# Tuning a minibinder against an HD domain-containing protein

How does a small helical protein grip a surface that mixes oily side chains with charges of both signs? Covering nonpolar groups frees the water around them, but covering a charge is costly unless it finds a partner. That is the problem posed by this mostly helical site on an HD domain-containing protein from the Terrabacteria group.

Target sequence: MRYPTIEEAEKLLNEAAEMNPGEWVAHNQVAALCANIIAGSCPGMDEKKAYVLGLLHDIGRRFGPGDLKHTLDGYKFMLEMGFEESARICLTHSFPFKDIHSYNGQNDCQAKEAGFLKSYIAAVEYDEYDKLIQLCDLMAYPSGPCAMEKKLVEVVMKKGFSEITIPKWEEYFKIKRFFEEKANCTLDELFK

Starting binder, a 63-residue minibinder with three helices: FLEDEIAKRNPEERKELKKDLKMFLKVAEEELEKKRNSGDGNEKYIKKLEKHIPHLKFLISIM

The predicted pose of the binder on its target:
């Protein structure tokens, strides 16, 4: 429908892993696990949908090494397959703060592509699945789930502070509080 | 940049941000101790933690 079945999503990820092997595959599998666990504790959320959206959020990496461009590649790929919600997540998962310069990496896109992405994230209104995958992307080490705060420290120590650091942190903390309130427990409790 | 970003917040927003920064500082201090004790040869990361932790403490102190 608007996103793959679990079986379709796992097939797509396995094919992508053959085309571009790397730790990103395990990272996506961990993000899917995190999304499933959190959604399963949140009334009104679909844990199977959450799993699939997490599993495929970096699917654009199937086309080879890339930075910001993987978001656009994933969007186009999933949209062509008719998976509109997975396509959306491919773009939105990296932008809890809606500024293209807040991406943690290099802008390897053409100007027209970057303009499209900027317009898209400015116009979109995030739902709970956008927020969920934004959080789970942060928590997902290839080796397993990790506290978002540890990842935030690592990012800052590697990339340094900038004028977008505090606004981006504020969005991540809002997302964490949103899910802890909805699940009526802490993330630490869920991931013991 | 960081002082200017903090100055943009109203008192209620600053209270929330201060709580979040204290948690961030706690995690940074725990990571520094862990890395110093592990012998992993992560000297570059340790130096960055040692540089930035005093800066974070200062920012929290002025909020």
């Amino acid at each position: 429908m608007r996103y793959p079945t679990i079986e379709e999503a796992e097939k797509l990820l396995n094919e992508a892993a053959e085309m571009n092997p790397g730790e990103w595959v395990a990272h996506n599998q961990v993000a899917a696990l995190c999304a499933n666990i959190i959604a399963g504790s949140c009334p009104g959320m679909d844990e199977k949908k959450a799993y699939v959206l997490g599993l495929l959020h970096d699917i654009g990496r199937r086309f080879g090494p890339g930075d910001l461009k993987h978001t656009l590649d994933g969007y186009k790929f999933m949209l062509e397959m008719g998976f509109e919600e997975s396509a959306r997540i491919c773009l939105t998962h990296s932008f809890p703060f809606k500024d293209i310069h807040s991406y943690n990496g290099q802008n390897d896109c053409q100007a027209k592509e970057a303009g499209f992405l900027k317009s898209y994230i400015a116009a979109v209104e995030y739902d709970e699945y956008d927020k969920l995958i934004q959080l789970c992307d942060l928590m997902a080490y290839p080796s397993g789930p990790c506290a978002m705060e540890k990842k935030l420290v690592e990012v800052v120590m590697k990339k340094g502070f900038s004028e977008i650091t505090i606004p981006k942190w504020e969005e991540y903390f809002k997302i964490k509080r949103f899910f802890e309130e909805k699940a009526n427990c802490t993330l630490d409790e869920l991931f013991k | 940049f960081l002082e200017d970003e903090i100055a943009k917040r109203n008192p209620e927003e600053r209270k929330e941000l201060k709580k979040d920064l204290k948690m961030f500082l706690k995690v940074a201090e725990e990571e520094l101790e862990k890395k110093r004790n592990s012998g992993d040869g992560n000297e570059k990361y340790i130096k960055k933690l040692e540089k930035h932790i005093p800066h974070l403490k200062f920012l929290i102190s002025i909020m």

All structures and changes in binding here come from computation, not measurement. Each mutant is made from the best design so far, called the reference, and is compared with it.

## I6M

Q: The binder's I6, in helix 1, only grazes the target's I166. As a quick check on I6M, is the prediction a gain, a loss or a wash?

A: A predicted loss, so the reference stays. The mutant cannot be placed on the target with confidence. So faint a contact hardly explains this, though branched isoleucine may support the binder's own packing better than flexible methionine.

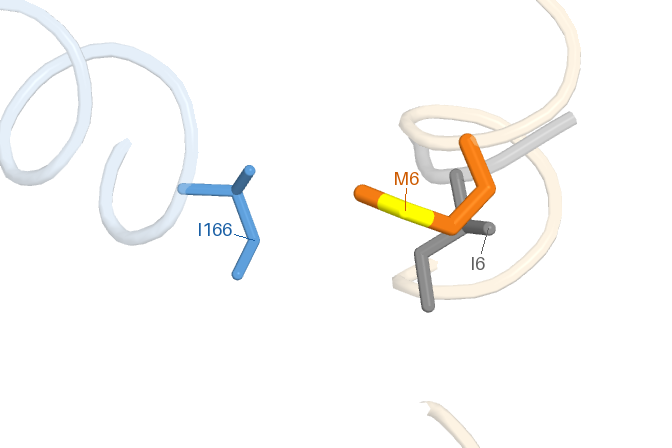
I6M near the target's I166, with the old side chain in gray, the new one in orange and target residues in blue. Only one of the repeated predictions is pictured each time, with dashes for its possible hydrogen bonds; some don't hold up in repeat predictions, and the text doesn't count them.

## F24K

Q: The binder's F24, in helix 2, rests against the target's L152, V153 and W169. What would you expect F24K to do to binding, if anything?

A: It is predicted to weaken binding greatly, and is dropped. No reliable pose emerges. Lysine would probably bring a charge into a nonpolar patch with nothing to replace its water.

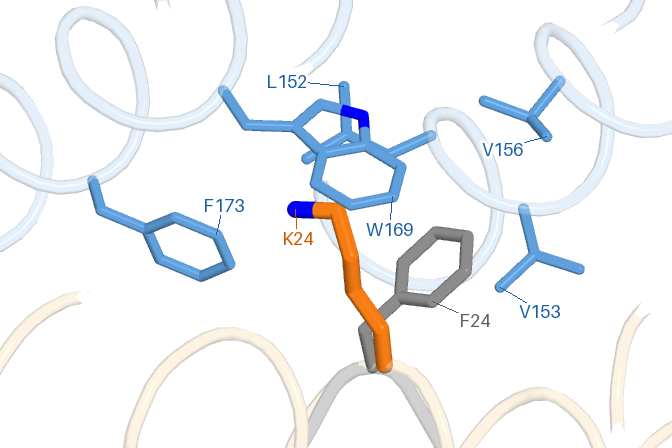
F24K laid onto the earlier design's pose, with the target's L152, V153, V156, W169 and F173.

## R9I

Q: The binder's R9, in the loop after helix 1, forms a salt bridge with the target's E170. Does R9I give better predicted affinity than the reference has?

A: No, far poorer predicted affinity, and the reference stands. The binding pose becomes uncertain. Isoleucine cannot pair with a carboxylate, so the lost salt bridge is a likely cause.

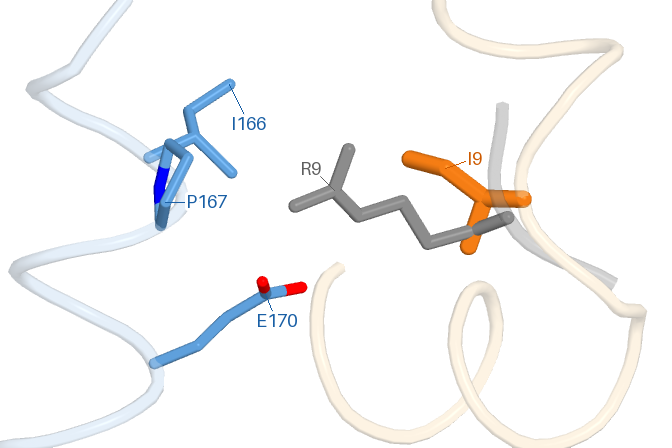
R9I laid onto the earlier design's pose, with the target's I166, P167 and E170.

## V27R

Q: The binder's V27, in helix 2, nestles against the target's E149, K150 and V153. Is modelled binding tighter or looser after V27R?

A: Looser in the model, so valine stays. There is no trustworthy pose to inspect. The target's E149 might look like a partner for arginine, but the long side chain may fit poorly in valine's space and would bring positive charge near the target's K150.

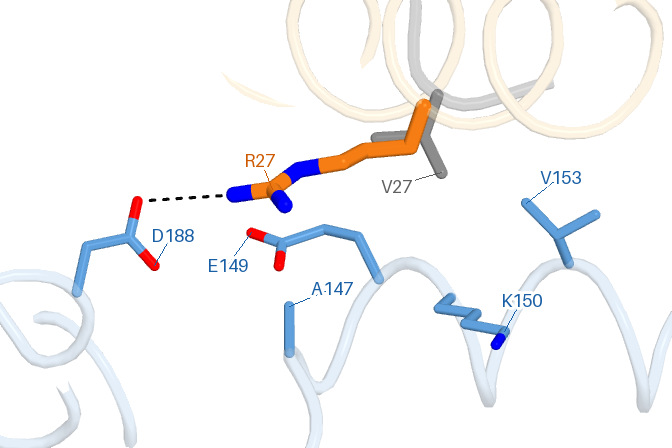
V27R among the target's A147, E149, K150, V153 and D188.

## F24V

Q: The binder's F24 still lies on the target's L152, V153 and W169. Suppose someone swaps in F24V. Would that be a predicted upgrade for binding?

A: Yes, a large predicted upgrade, and this mutant becomes the reference. V24 sits against the target's W169 and F173. Elsewhere, the binder's E16, H55 and L56 gain packing against the target's R177, F161 and W169, respectively. The binder's E5, M23 and Y45 lose theirs against the target's I166, E149 and E154.

Such widespread changes suggest that a smaller side chain lets the binder settle differently. Unlike lysine, valine makes room while keeping the patch nonpolar.

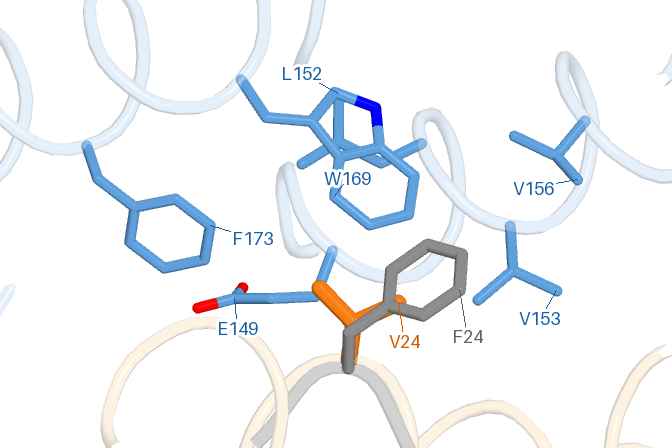
F24V with the target's E149, L152, V153, V156, W169 and F173.

## E5A

Q: In the new reference, the binder's E5 in helix 1 just brushes the target's E163 and P167. What is the predicted impact of E5A on binding strength?

A: Predicted binding strength is about unchanged, and the mutation is not kept. A5 makes no lasting contact, while the binder's M23 reaches the target's F173 and its Y45 regains the target's E154. The glutamate's light touch apparently contributes little.

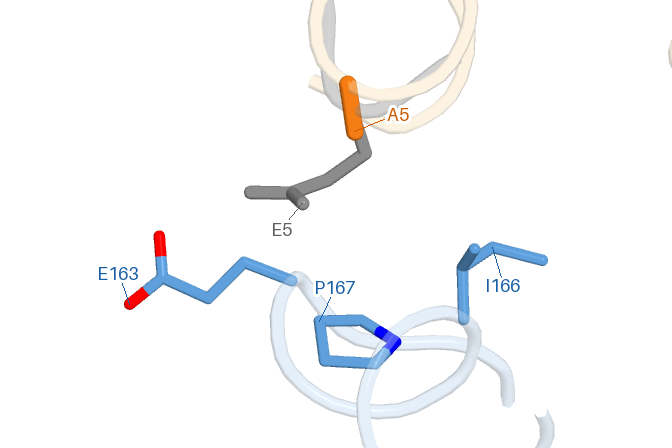
E5A beside the target's E163, I166 and P167.

## E31Q

Q: The binder's E31, in helix 2, leans on the target's K150. Does E31Q come out as a predicted gain, loss or wash?

A: A predicted loss, so glutamate remains. Q31 makes only glancing contact with the target's K150. The two side chains are similar in size, which suggests that the negative charge helps near this lysine even without a steady salt bridge.

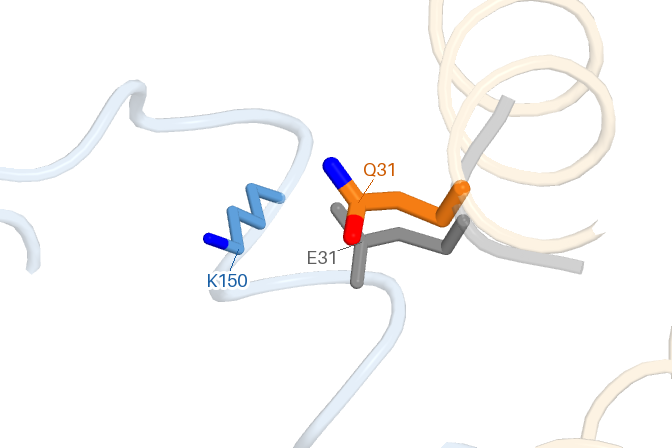
E31Q next to the target's K150.

## H52N

Q: The binder's H52, in helix 3, lies against the target's M157 and F161. How would you expect H52N to affect binding?

A: It is predicted to strengthen binding, and is carried into the reference. N52 touches the same target residues, and the binder's Y45 picks up the target's E154. The smaller side chain may let helix 3 sit more comfortably, but the contacts do not settle the reason.

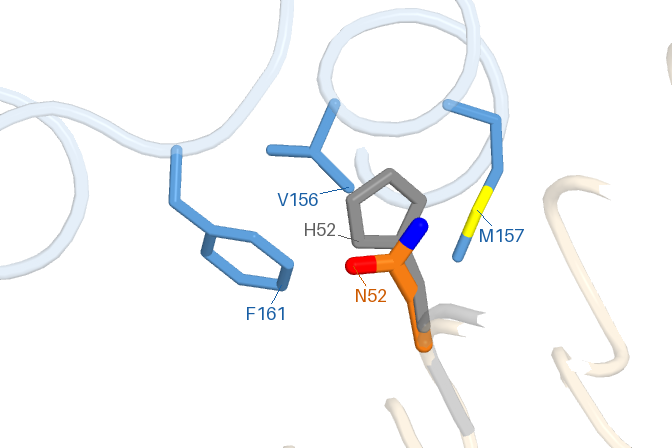
H52N with the target's V156, M157 and F161.

## F1S

Q: The binder's N-terminal F1 touches the target's S162 in the starting design, but has no steady partner in the current reference. Does F1S improve predicted affinity?

A: Yes, predicted affinity is better, and the reference now carries F1S+F24V+H52N. S1 lightly touches the target's E163, and the binder's L2 gains contact with the target's S162. A small polar residue plausibly suits this exposed end better than an unpartnered aromatic ring, and may give L2 room to approach.

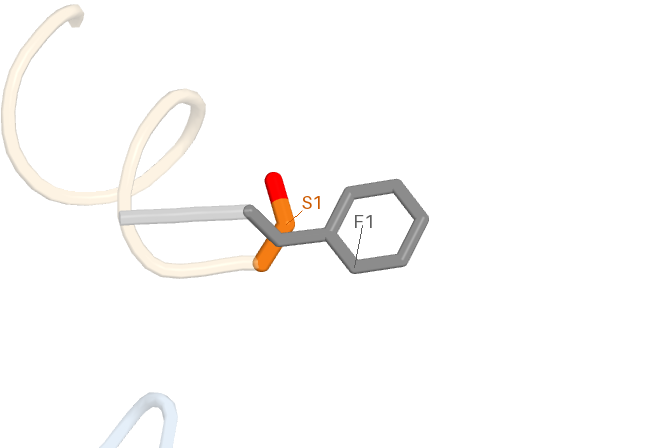
F1S, with no target residue close enough to be drawn.

## D20K

Q: The binder's D20, in helix 2, packs against the target's F173 and forms a salt bridge with its R177. Does the model bind more tightly or more loosely after D20K?

A: Much more loosely in the model, so aspartate stays. K20 still touches the target's F173, but the bridge is gone, and the binder's L56 loses the target's W169. A new salt bridge between the binder's E31 and the target's K150 does not compensate. Turning attraction to the target's R177 into repulsion is the likely problem.

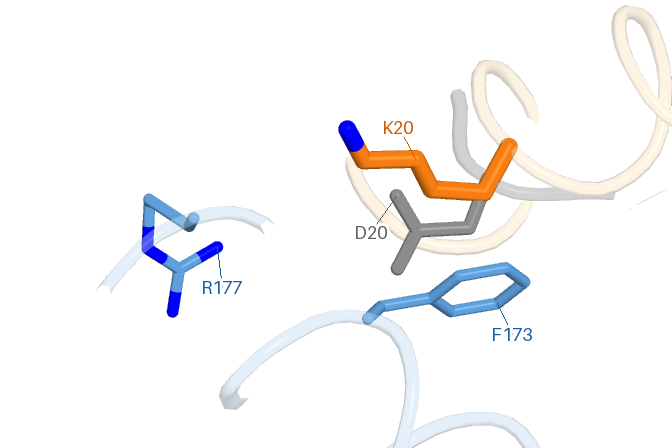
D20K beside the target's F173 and R177.

## L17N

Q: The binder's L17, in helix 2, covers the target's I166 and E170. If someone swaps in L17N, is that an upgrade for predicted binding?

A: No, a predicted downgrade, and it is set aside. N17 hydrogen-bonds to the target's E170 but gives up its I166. The binder's E5 shifts from the target's E163 to P167, and the binder's L56 loses the target's W169. A hydrogen bond that competes with water probably cannot repay the lost nonpolar packing.

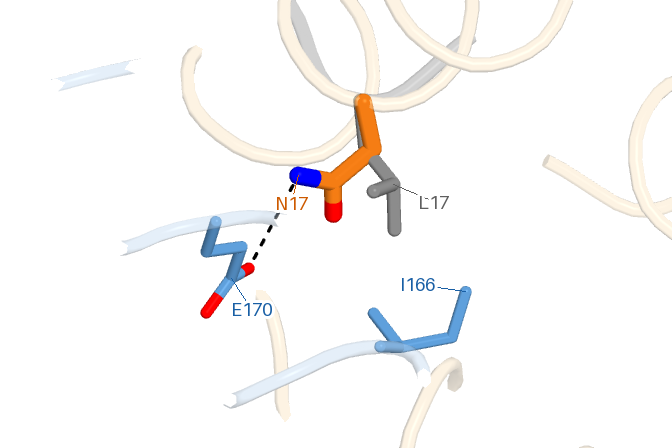
L17N with the target's I166 and E170.

## R9L

Q: The binder's loop residue R9 still forms its salt bridge with the target's E170. Identify the predicted effect of R9L on binding strength.

A: Predicted binding strength decreases, and arginine is retained. L9 scarcely reaches the target's E170, and the binder's L17 loses contact with it too. Leucine and isoleucine both fare worse than arginine, which points to the charge pair. They are tested on different references, so the sizes of their losses are not directly comparable.

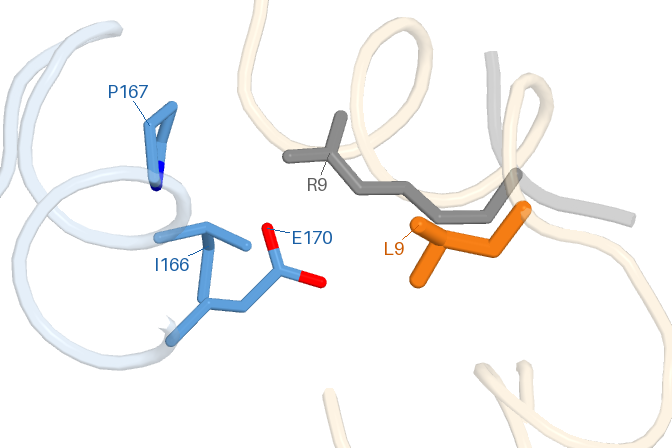
R9L near the target's I166, P167 and E170.

## K48M

Q: The binder's K48, in helix 3, lies along the target's M157. Would you call K48M a gain, a loss or a wash in predicted binding?

A: A predicted loss, leaving the reference as it is. M48 keeps the contact with the target's M157, while the binder's L56 loses the target's W169. The local contacts offer no clear explanation. Lysine's carbon chain may already supply the packing while its charged tip stays in water.

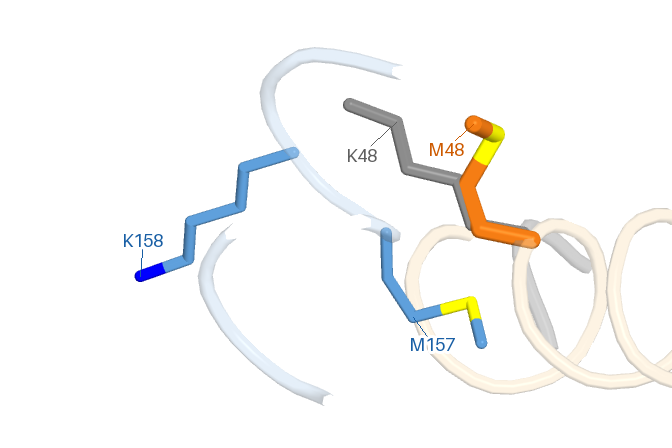
K48M beside the target's M157 and K158.

## L2F

Q: The binder's L2, in helix 1, rests on the target's F161 and S162. What, if anything, should L2F do to binding?

A: Next to nothing, by prediction, so leucine stays. F2 keeps those partners and adds the target's E163 and I166. The binder's E5 gains packing against the target's I166 and P167, as does its R9 against the target's E170. However, the binder's L21 loses the target's I166, and its N52 loses the target's F161. The larger ring seems to redistribute packing without improving it.

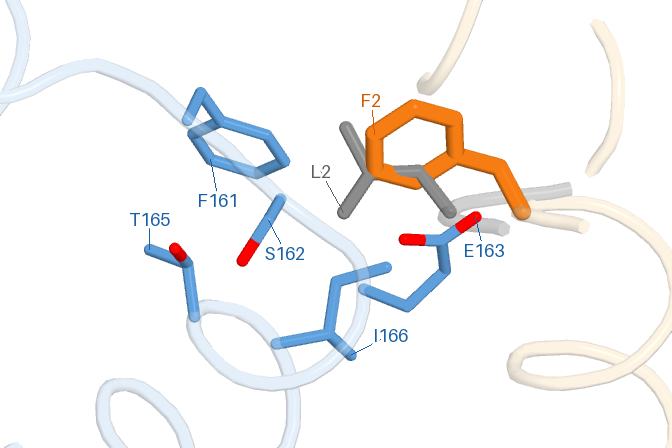
L2F with the target's F161, S162, E163, T165 and I166.

## E13R

Q: The binder's E13, in helix 2, has no consistent contact with the target. Does E13R give better predicted affinity than the reference?

A: No, about equal predicted affinity, and it is not adopted. R13 forms a salt bridge with the target's E170 but also approaches its positively charged K174, and the binder's L56 loses the target's W169. These effects may cancel, especially since the binder's R9 already pairs with that glutamate.

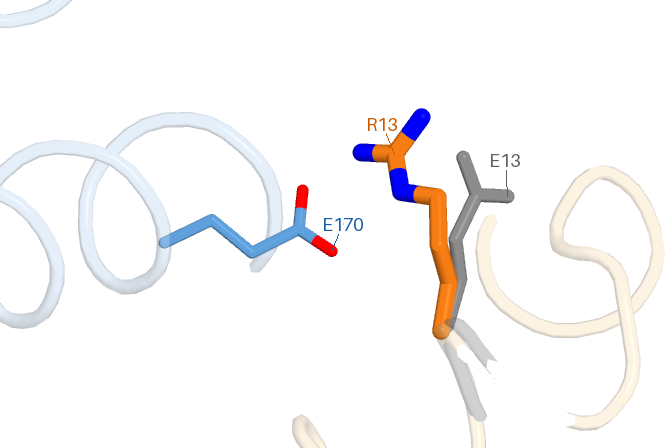
E13R near the target's E170.

## D4E

Q: The binder's D4, in helix 1, makes no lasting contact with the target. Is computed binding tighter or looser after D4E?

A: Neither, really: computed binding is about the same, and the reference is unchanged. E4 also finds no steady partner. Lengthening a side chain off the interface while keeping its charge presumably changes little that the target encounters.

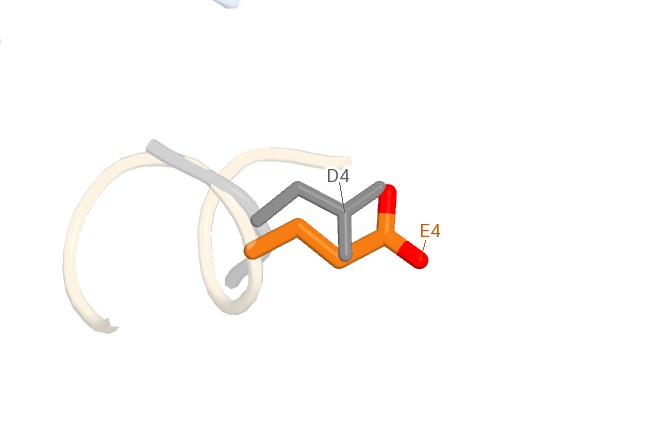
D4E, with no target residue near enough to be shown.

## The best design

The best design carries F1S+F24V+H52N. It is predicted to bind far better than the starting binder, and its interface is modelled with confidence.

Final sequence: SLEDEIAKRNPEERKELKKDLKMVLKVAEEELEKKRNSGDGNEKYIKKLEKNIPHLKFLISIM

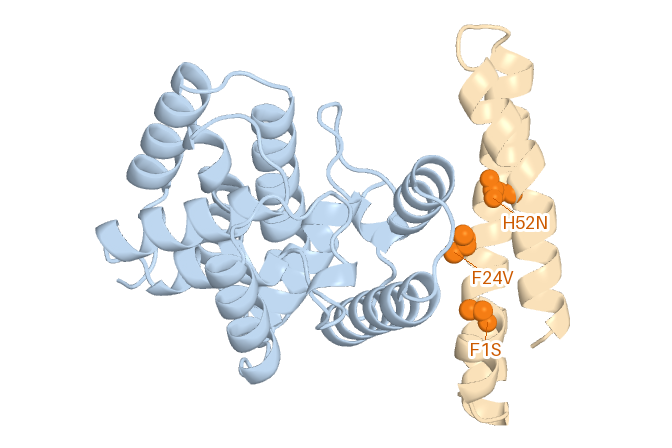
The whole final complex, with the target in pale blue, the binder in pale orange and the side chains that differ from the start as orange spheres.

## What this target wants from a binder

The predictions favor well-fitted nonpolar side chains along the binder's helix 2. Position 24 does best with compact valine against the target's W169 and F173. Valine at 27 covers the target's V153, and leucine at 17 covers its I166. The binder's L21, A28, L49, L56 and L59 extend the nonpolar surface in the model, though no mutant tests them.

Around that surface, the predictions favor complementary charges: the binder's R9 with the target's E170, D20 with the target's R177, and E31 near the target's K150. The binder's E16 also pairs with the target's R177 but is untested.

Small polar residues are favored at binder position 1 and at 52, beside the target's M157 and F161. Isoleucine at 6 and lysine at 48 are worth keeping, for less clear reasons. Binder positions 2, 4, 5 and 13 tolerate the mutations tried.

The predictions argue against long positive side chains at binder positions 24 and 27, against removing or reversing the paired charges, and against trading packing at 17 for a hydrogen bond. An added contact alone does not ensure better predicted binding, because the rest of the interface can shift in response.